# Designing a minibinder for a darkling beetle protein

One isoleucine on an exposed strand of the target met both a helix and a strand of the starting minibinder. That target was an Adh short domain containing protein from Tenebrionidae, and the binder was 83 residues long. Every structure and change in binding described here was predicted, not measured.

Target sequence: MKANNINGHIIHINSIFGHNVPNYPNLNVYPASKYAVTALTETLRQELNQLGSKIRITSVSPGLVETELTTLNKKLTPDLKASLEKMPIIKSEDIADGVVYVLSTPEHVQVHELMIKPVGETY

Starting binder: QPPRYRIIVEPFNVSGEGIEEVQTEEVEIETKEELDAAAEKLKKKFPEALAALEAAFLALKRLGFKDDRNITITVPDFHFSSN

Computed backbone of the complex, before any changes:
């Protein structure tokens, strides 16, 4: 990738829970794992810089996505399920638009984090 | 030169005892046909990562296969257990 590549871009699909810890049971380990993604993104960015690589890396952190509700509902308390069902959501298409935008930036621009949340979300 | 798109799924088992990384799945994609095949395979294999995988495949589809960059999309997939 280094000497024979013109450029590259790594996208880590993260979550708002890599930046925010909700105060609900059964999620406390989930935000910790997503904070790890945030940290790994920065660690890899620093390592690429140390190698002199022009490869870029971005963490994309969406809010609640329509299809994600099914996954979360497997492990949630009734209170959290009810709360999440009332939240505004985004679609996978909205996340994809964000990824395409990040990939379209000039090669000298390093977008570190892109957080995409629906209007009206309280987290 | 064909594009070098990759999708990497990094599954983790999460329990009260900690976080364990399970073997990652990596798919290299050079054509639209390979993208469609990868989408079918990975979405079925990792249903808890469906939202992120959908976003990844939509993004690569919108780029088309005209980009000459190495593009990697990494999807962490966290599995929760009650053990």
């Amino acid at each position: 990738m280094k000497a024979n590549n013109i450029n590259g871009h790594i996208i880590h699909i993260n979550s708002i829970f890599g930046h925010n810890v909700p105060n609900y049971p059964n999620l406390n380990v989930y935000p910790a794992s997503k904070y790890a993604v945030t940290a790994l993104t920065e660690t890899l960015r620093q390592e690429l810089n140390q190698l002199g690589s022009k490869i870029r890396i971005t963490s994309v952190s969406p809010g609640l996505v329509e299809t994600e509700l099914t996954t979360l509902n497997k492990k949630l308390t009734p209170d959290l399920k009810a709360s999440l069902e009332k939240m505004p959501i985004i679609k996978s298409e909205d996340i994809a638009d964000g990824v395409v935008y990040v990939l379209s930036t000039p090669e000298h621009v390093q977008v570190h984090e892109l957080m995409i949340k629906p209007v009206g979300e309280t987290y | 030169q064909p594009p070098r798109y990759r999708i990497i799924v990094e599954p983790f088992n999460v329990s009260g005892e900690g976080i364990e990384e399970v073997q990652t799945e990596e798919v290299e994609i050079e054509t639209k046909e390979e993208l469609d095949a990868a989408a079918e395979k990975l979405k079925k294999k990792f249903p808890e990562a469906l939202a992120a995988l959908e976003a990844a495949f939509l993004a690569l589809k919108r780029l088309g296969f005209k980009d000459d960059r190495n593009i990697t999309i990494t999807v962490p997939d966290f599995h929760f257990s009650s053990n």

The binder's fourth strand paired with the target backbone from N7 to that isoleucine, I13, while its second helix lay along target residues S92 to L103. Each variant was built on the best design so far, called the reference, and its changes were carried forward only if predicted binding improved. Changed residues always belong to the binder.

1. F78L shrank a fourth-strand residue resting on target S33, K34 and V37, and S81H replaced a loop serine grazing target K75. With both changes, predicted binding stayed put. L78 kept S33 and V37 but lost K34, suggesting that a smaller hydrophobic side chain could cover enough of this helix.

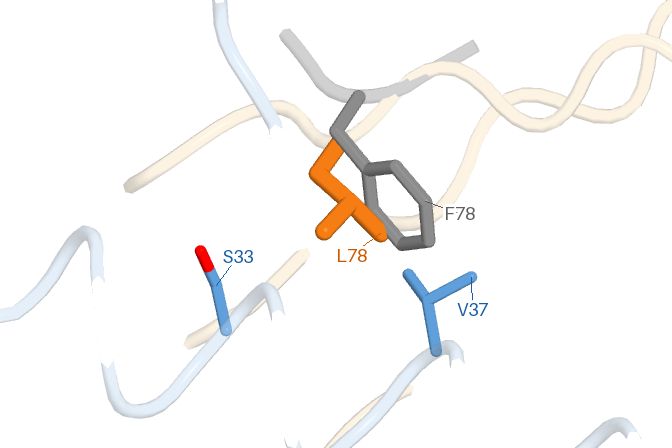
F78L beside target S33 and V37, with the old binder laid onto the new pose, the old side chain gray, the new one orange and target residues blue. Each close-up shows one of several predicted models, with close polar atoms joined by dashes; the discussion ignores those that don't recur across predictions.

2. I19L altered a second-strand contact with target V29 and S33, while N70Q lengthened a fourth-strand residue whose backbone bonded to target N7 and H9. The variant's modelled engagement remained steady. L19 only brushed target A36, and Q70 kept both backbone bonds and reached target I6. The original contacts at position 19 seemed dispensable.

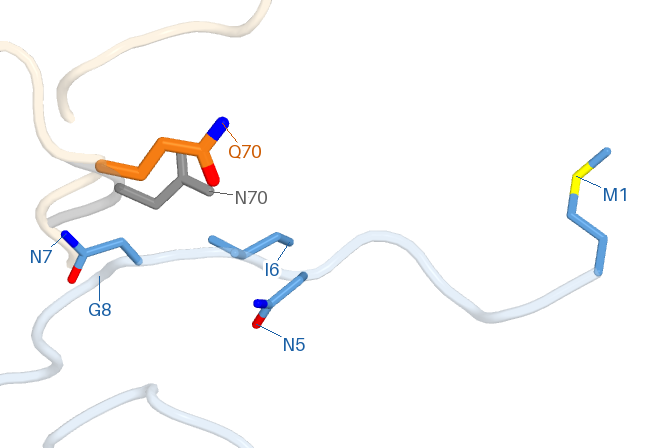
N70Q with target I6, N7 and G8.

3. The fourth strand was altered by I71Q and I73T, where I71 had touched target L103 and I73 had touched target I11 and I13. The binder's predicted grip loosened greatly. The pose shifted, Q71 held no steady contact, and T73 scarcely reached I13. Polar side chains probably suited this greasy patch poorly, though neither change was tested alone.

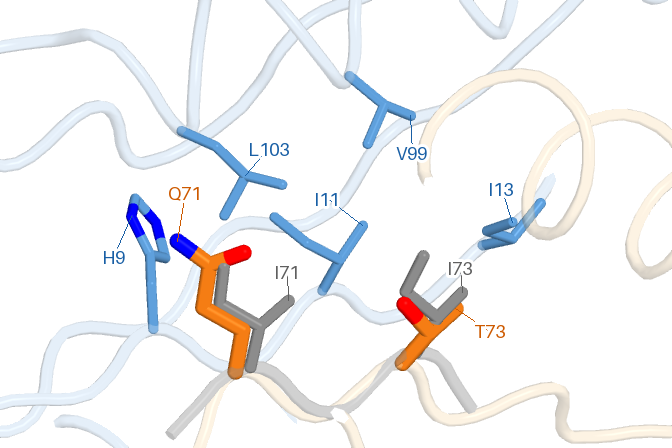
I71Q and I73T near target I11, I13 and L103.

4. T74H changed a strand residue that lay against target H12 and paired with the backbone of I11 and I13, and S81W enlarged the serine near target K75. The computed verdict was an equivalent binder. H74 added a hydrogen bond to H12, while W81 found no lasting partner. The preserved backbone pairing probably mattered more than the side chain.

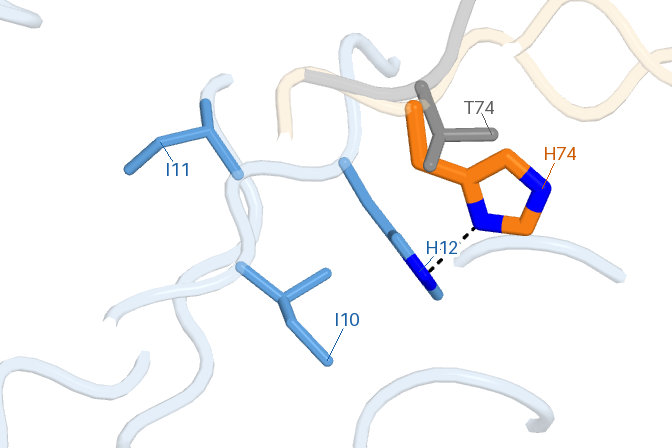
T74H alongside target I10, I11 and H12.

5. L63T replaced a helix residue leaning on target L103. R69S removed a strand arginine that touched target N7, bonded to the backbone of L103 and sat near the like-charged target R56. This binder was predicted to engage as tightly as the reference. T63 only skimmed L103 and S69 made no steady contact, so neither original side chain appeared essential.

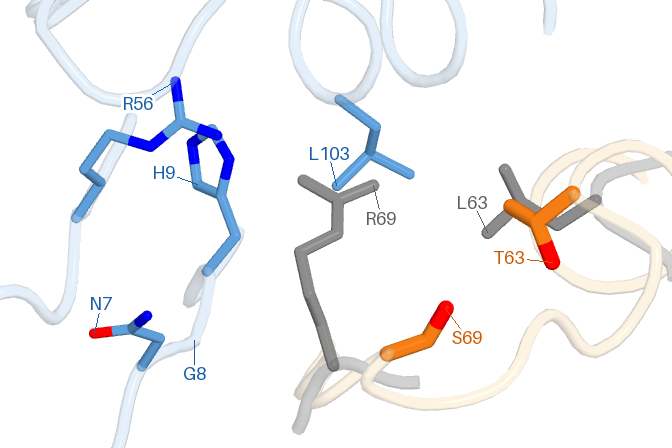
L63T and R69S with target N7, R56 and L103.

6. N70H and T74L changed two strand residues, the first paired with target N7 and H9, the second with target I11 and I13. Predicted binding held level. The pose moved, with H70 meeting target I6 and L74 lying against target I10 and H12. The backbone bonds survived, which may explain the tolerance.

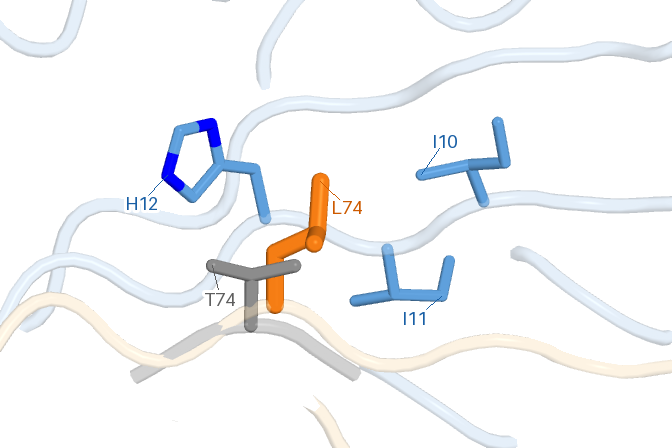
T74L next to target I10, I11 and H12.

7. E54S shortened a helix residue touching target S92, and I73L reshaped the side chain on target I11 and I13. Engagement was expected to remain steady. S54 made only slight contact with S92, and L73 retained I11 alone. Leucine presumably preserved enough hydrophobic bulk for this patch.

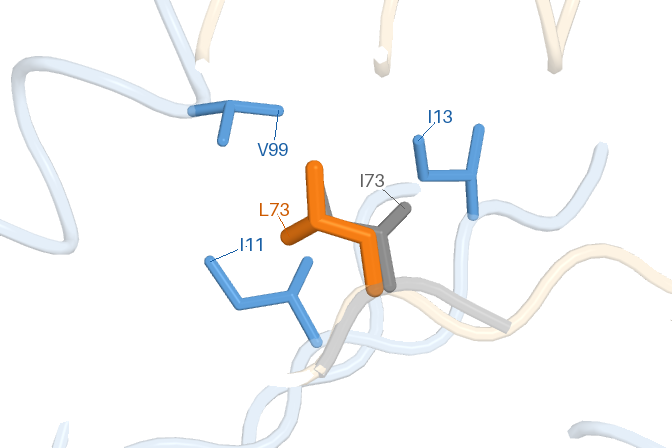
I73L among target I11, I13 and V99.

8. The binder was altered by V14P, at a first-strand contact with target V29, and N70D, at the pairing with target N7 and H9. Its modelled grip stayed as it was. P14 touched target V29 and S33, and binder F12 reached target S33 and A36, while D70 kept only the H9 pairing. Gains and losses may have cancelled.

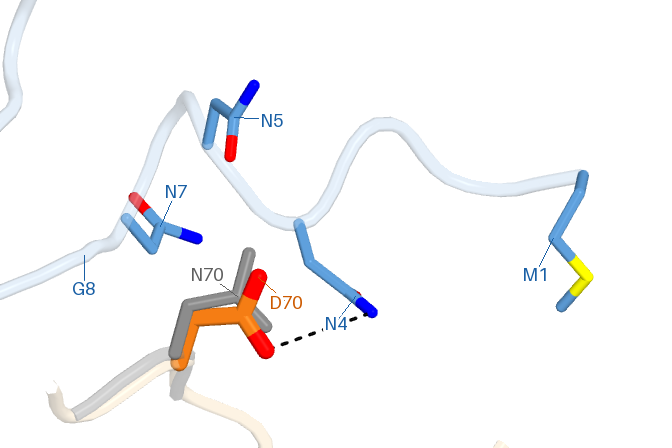
N70D near target N5, N7 and G8.

9. P47L replaced a loop proline with no steady target contact, and I73F put a ring where isoleucine had met target I11 and I13. The predicted verdict was a severely impaired binder. No reliable pose emerged, so contacts could not explain the loss. The ring may have been too bulky, or the loop may have needed proline's rigidity.

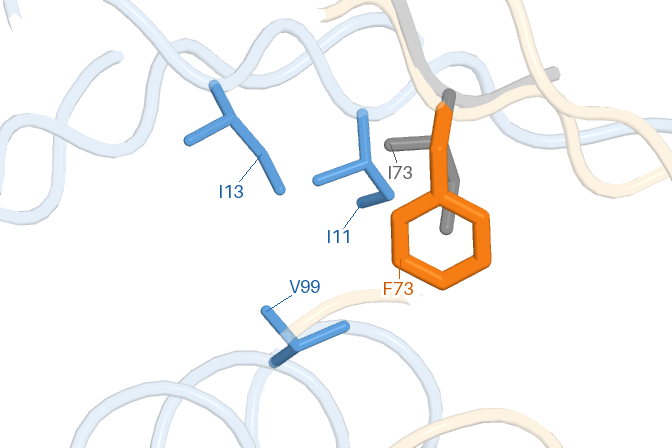
I73F with target I11, I13 and V99.

10. I71Y enlarged the strand residue on target L103, while F80D removed a fourth-strand ring touching target V29, Y30 and K75. The binder bearing both was computed to engage as tightly as the reference. Y71 kept L103 and added target H9, whereas D80 just grazed target N28. Tyrosine's ring plausibly supplied packing that glutamine had not.

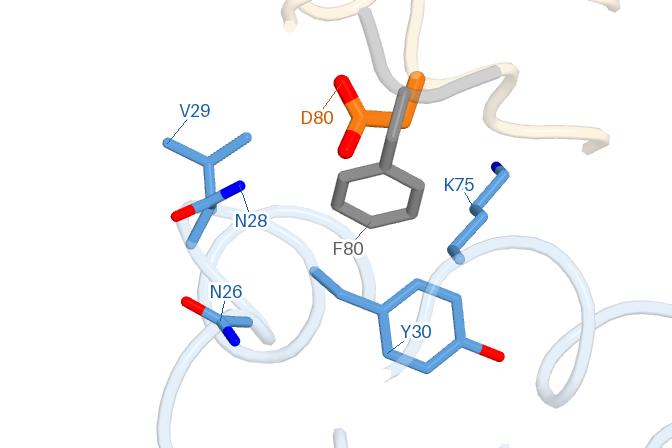
F80D beside target N28, V29, Y30 and K75.

11. A59E put a charge where a helix alanine nestled against target A96 and V99, and S82Y changed a loop residue with no stable contact. Predicted binding went down sharply. The binder could not be placed with confidence. Glutamate probably fitted badly in the alanine's tight, nonpolar space, although S82Y could not be ruled out.

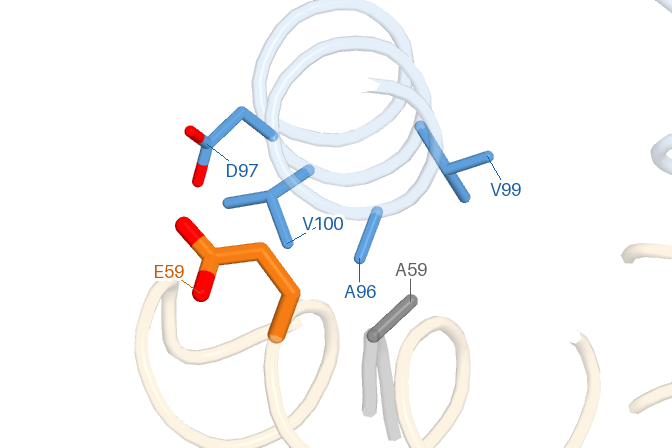
A59E near target A96 and V99, with the variant laid onto the earlier design's pose.

12. P47V replaced the noncontacting loop proline, and R69K swapped the arginine that met target N7 and L103. Modelled engagement faded badly, leaving no trustworthy pose to inspect. Serine had been tolerated at position 69, and both variants lacking P47 fared poorly, so suspicion fell on losing the proline, though that change was never isolated.

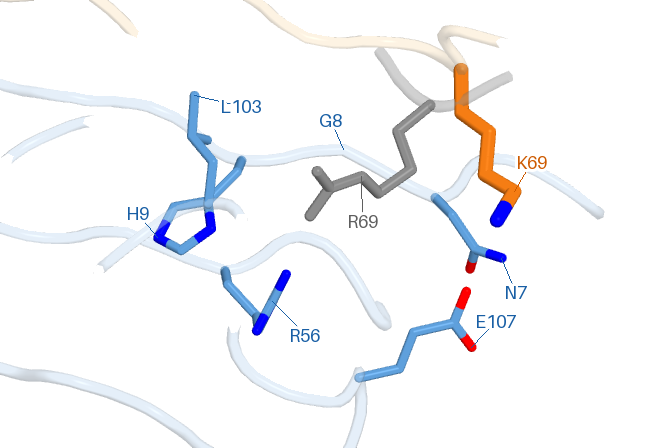
R69K with target N7, R56 and L103.

13. E48K reversed the charge of a loop residue touching target T71, and A51G trimmed a helix residue that met target V65 and bonded to S92. The predicted grip was unchanged. K48 sat near the like-charged target K74, while G51 lost V65 but bonded through its backbone to target T67 as well as S92, perhaps compensating.

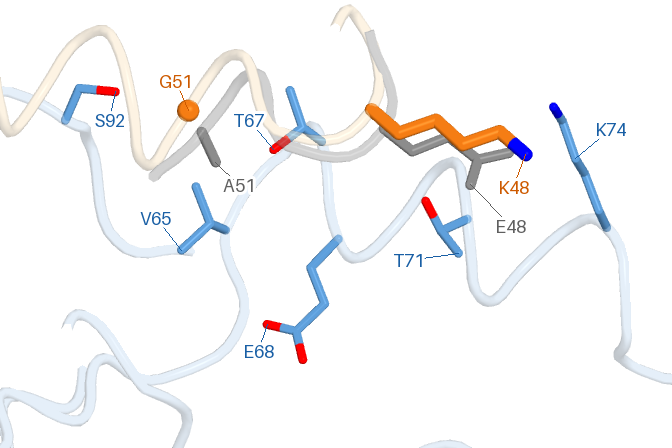
E48K and A51G near target V65, T67, K74 and S92.

14. L63D and N70D placed acids at the helix contact with target L103 and the strand pairing with target N7 and H9. This binder was predicted to engage more tightly than the reference, and took its place. D63 hardly touched L103, and D70 met target G8 while keeping the H9 pairing. Binder R69 no longer sat near target R56, possibly easing repulsion. Yet variant 5 had also removed that repulsion, and variant 8 had carried N70D, both without gain, so the cause remained unclear.

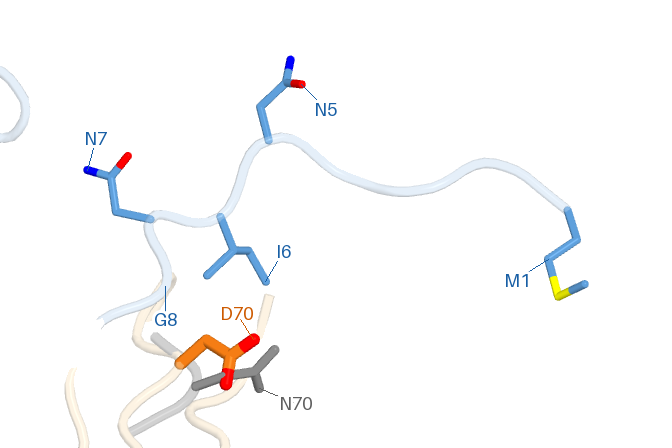
N70D beside target I6, N7 and G8.

15. R69W replaced the arginine bonded to the backbone of target L103, and S82D changed a loop serine now brushing target K75. The computed verdict was a much poorer binder. The pose shifted, with W69 resting on target N7 and D82 forming a salt bridge to K75. Since serine had given up the L103 bond harmlessly, tryptophan's bulk was a plausible cause.

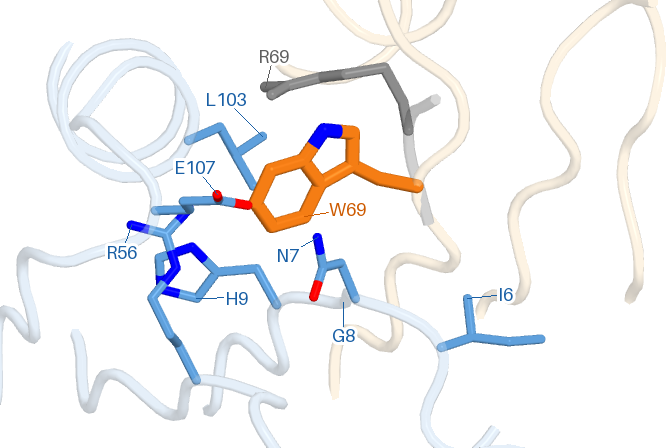
R69W among target N7, R56 and L103.

16. E48D shortened a loop glutamate that now formed a salt bridge with target K74, and H79N changed a strand residue without a steady contact. Predicted binding went up, and this variant became the reference. D48 merely grazed target T71, and N79 still had no partner. Elsewhere, binder V75 gained target I13, and binder P76 gained target H12 and L40. The benefit may have been indirect, and could not be assigned to either change.

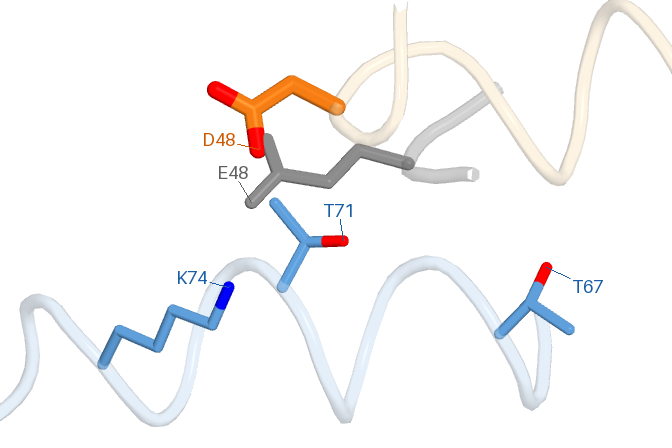
E48D with target T67, T71 and K74.

17. P2M changed a loop residue with no lasting contact, and A59E again replaced the alanine against target A96 and V99. The variant's predicted engagement fell steeply. In a shifted pose, E59 lay against target L103 and S104, and binder A52 lost target I13. A second large loss with a different companion change strengthened the inference that glutamate did not fit here.

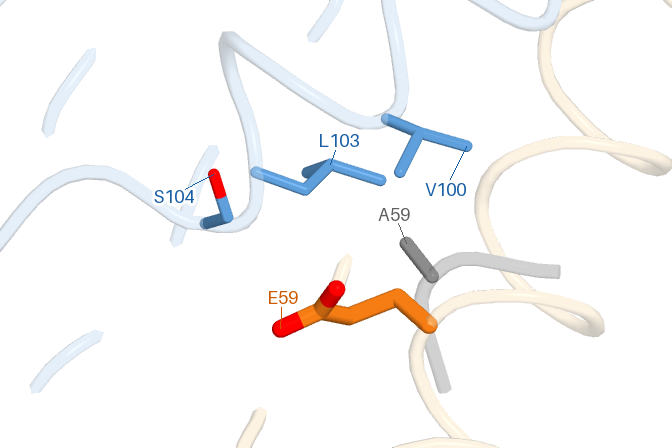
A59E near target V100, L103 and S104, with the old binder laid onto the new pose.

18. The binder was altered by A51G, at the helix contact with target V65, and P76K, at a strand residue touching target H12, V37 and L40. Its predicted grip loosened. The pose moved, G51 bonded to target T67, and K76 gained backbone bonds to target I13 and S15 but lost L40. Binder A52 and V75 both left I13. As A51G had been tolerated earlier, disrupted packing from P76K seemed the likelier cause.

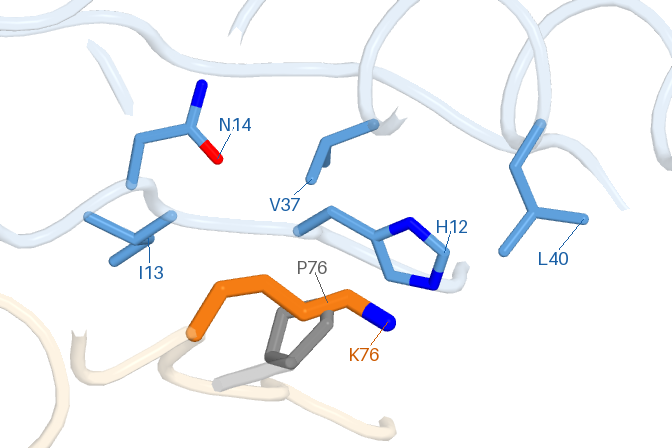
P76K beside target H12, I13, V37 and L40.

The best design overall was variant 16, which carried E48D, L63D, N70D and H79N. It was predicted to bind better than the starting design, with a confidently modelled interface.

Final binder: QPPRYRIIVEPFNVSGEGIEEVQTEEVEIETKEELDAAAEKLKKKFPDALAALEAAFLALKRDGFKDDRDITITVPDFNFSSN

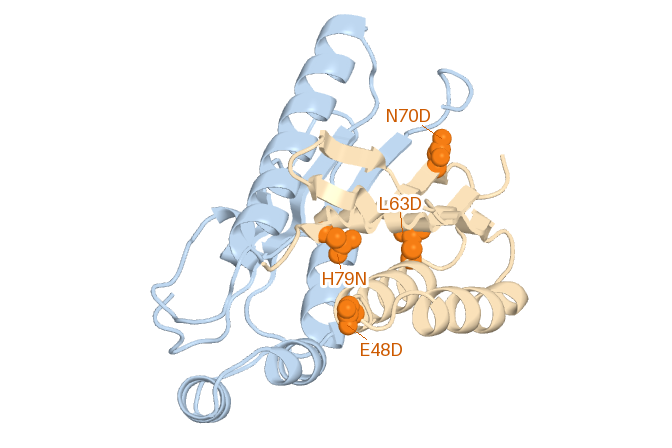
The whole final complex, with the target pale blue, the binder pale orange and side chains that differ from the start as orange spheres.

The predictions favored a binder that paired a strand with target H9, I11 and I13 through the backbone of positions 70, 72 and 74. Side chains at 70 and 74 could vary widely. Between them, binder positions 71 and 73 appeared to need hydrophobic surface: isoleucine or tyrosine at 71, and isoleucine or leucine at 73. Farther along, binder P76 and a hydrophobic residue at 78 covered the target helix around V37.

On the binder's helix, the best design kept small alanines at 52, 55 and 59, L58 against target A96, and R62 in a salt bridge with target D97. The predictions also favored D63 with D70, and D48 with N79, though only as tested pairs. They argued most consistently against glutamate at 59 and replacing P47. Making both 71 and 73 polar also looked best avoided, as did, more tentatively, phenylalanine at 73, tryptophan at 69 and lysine at 76.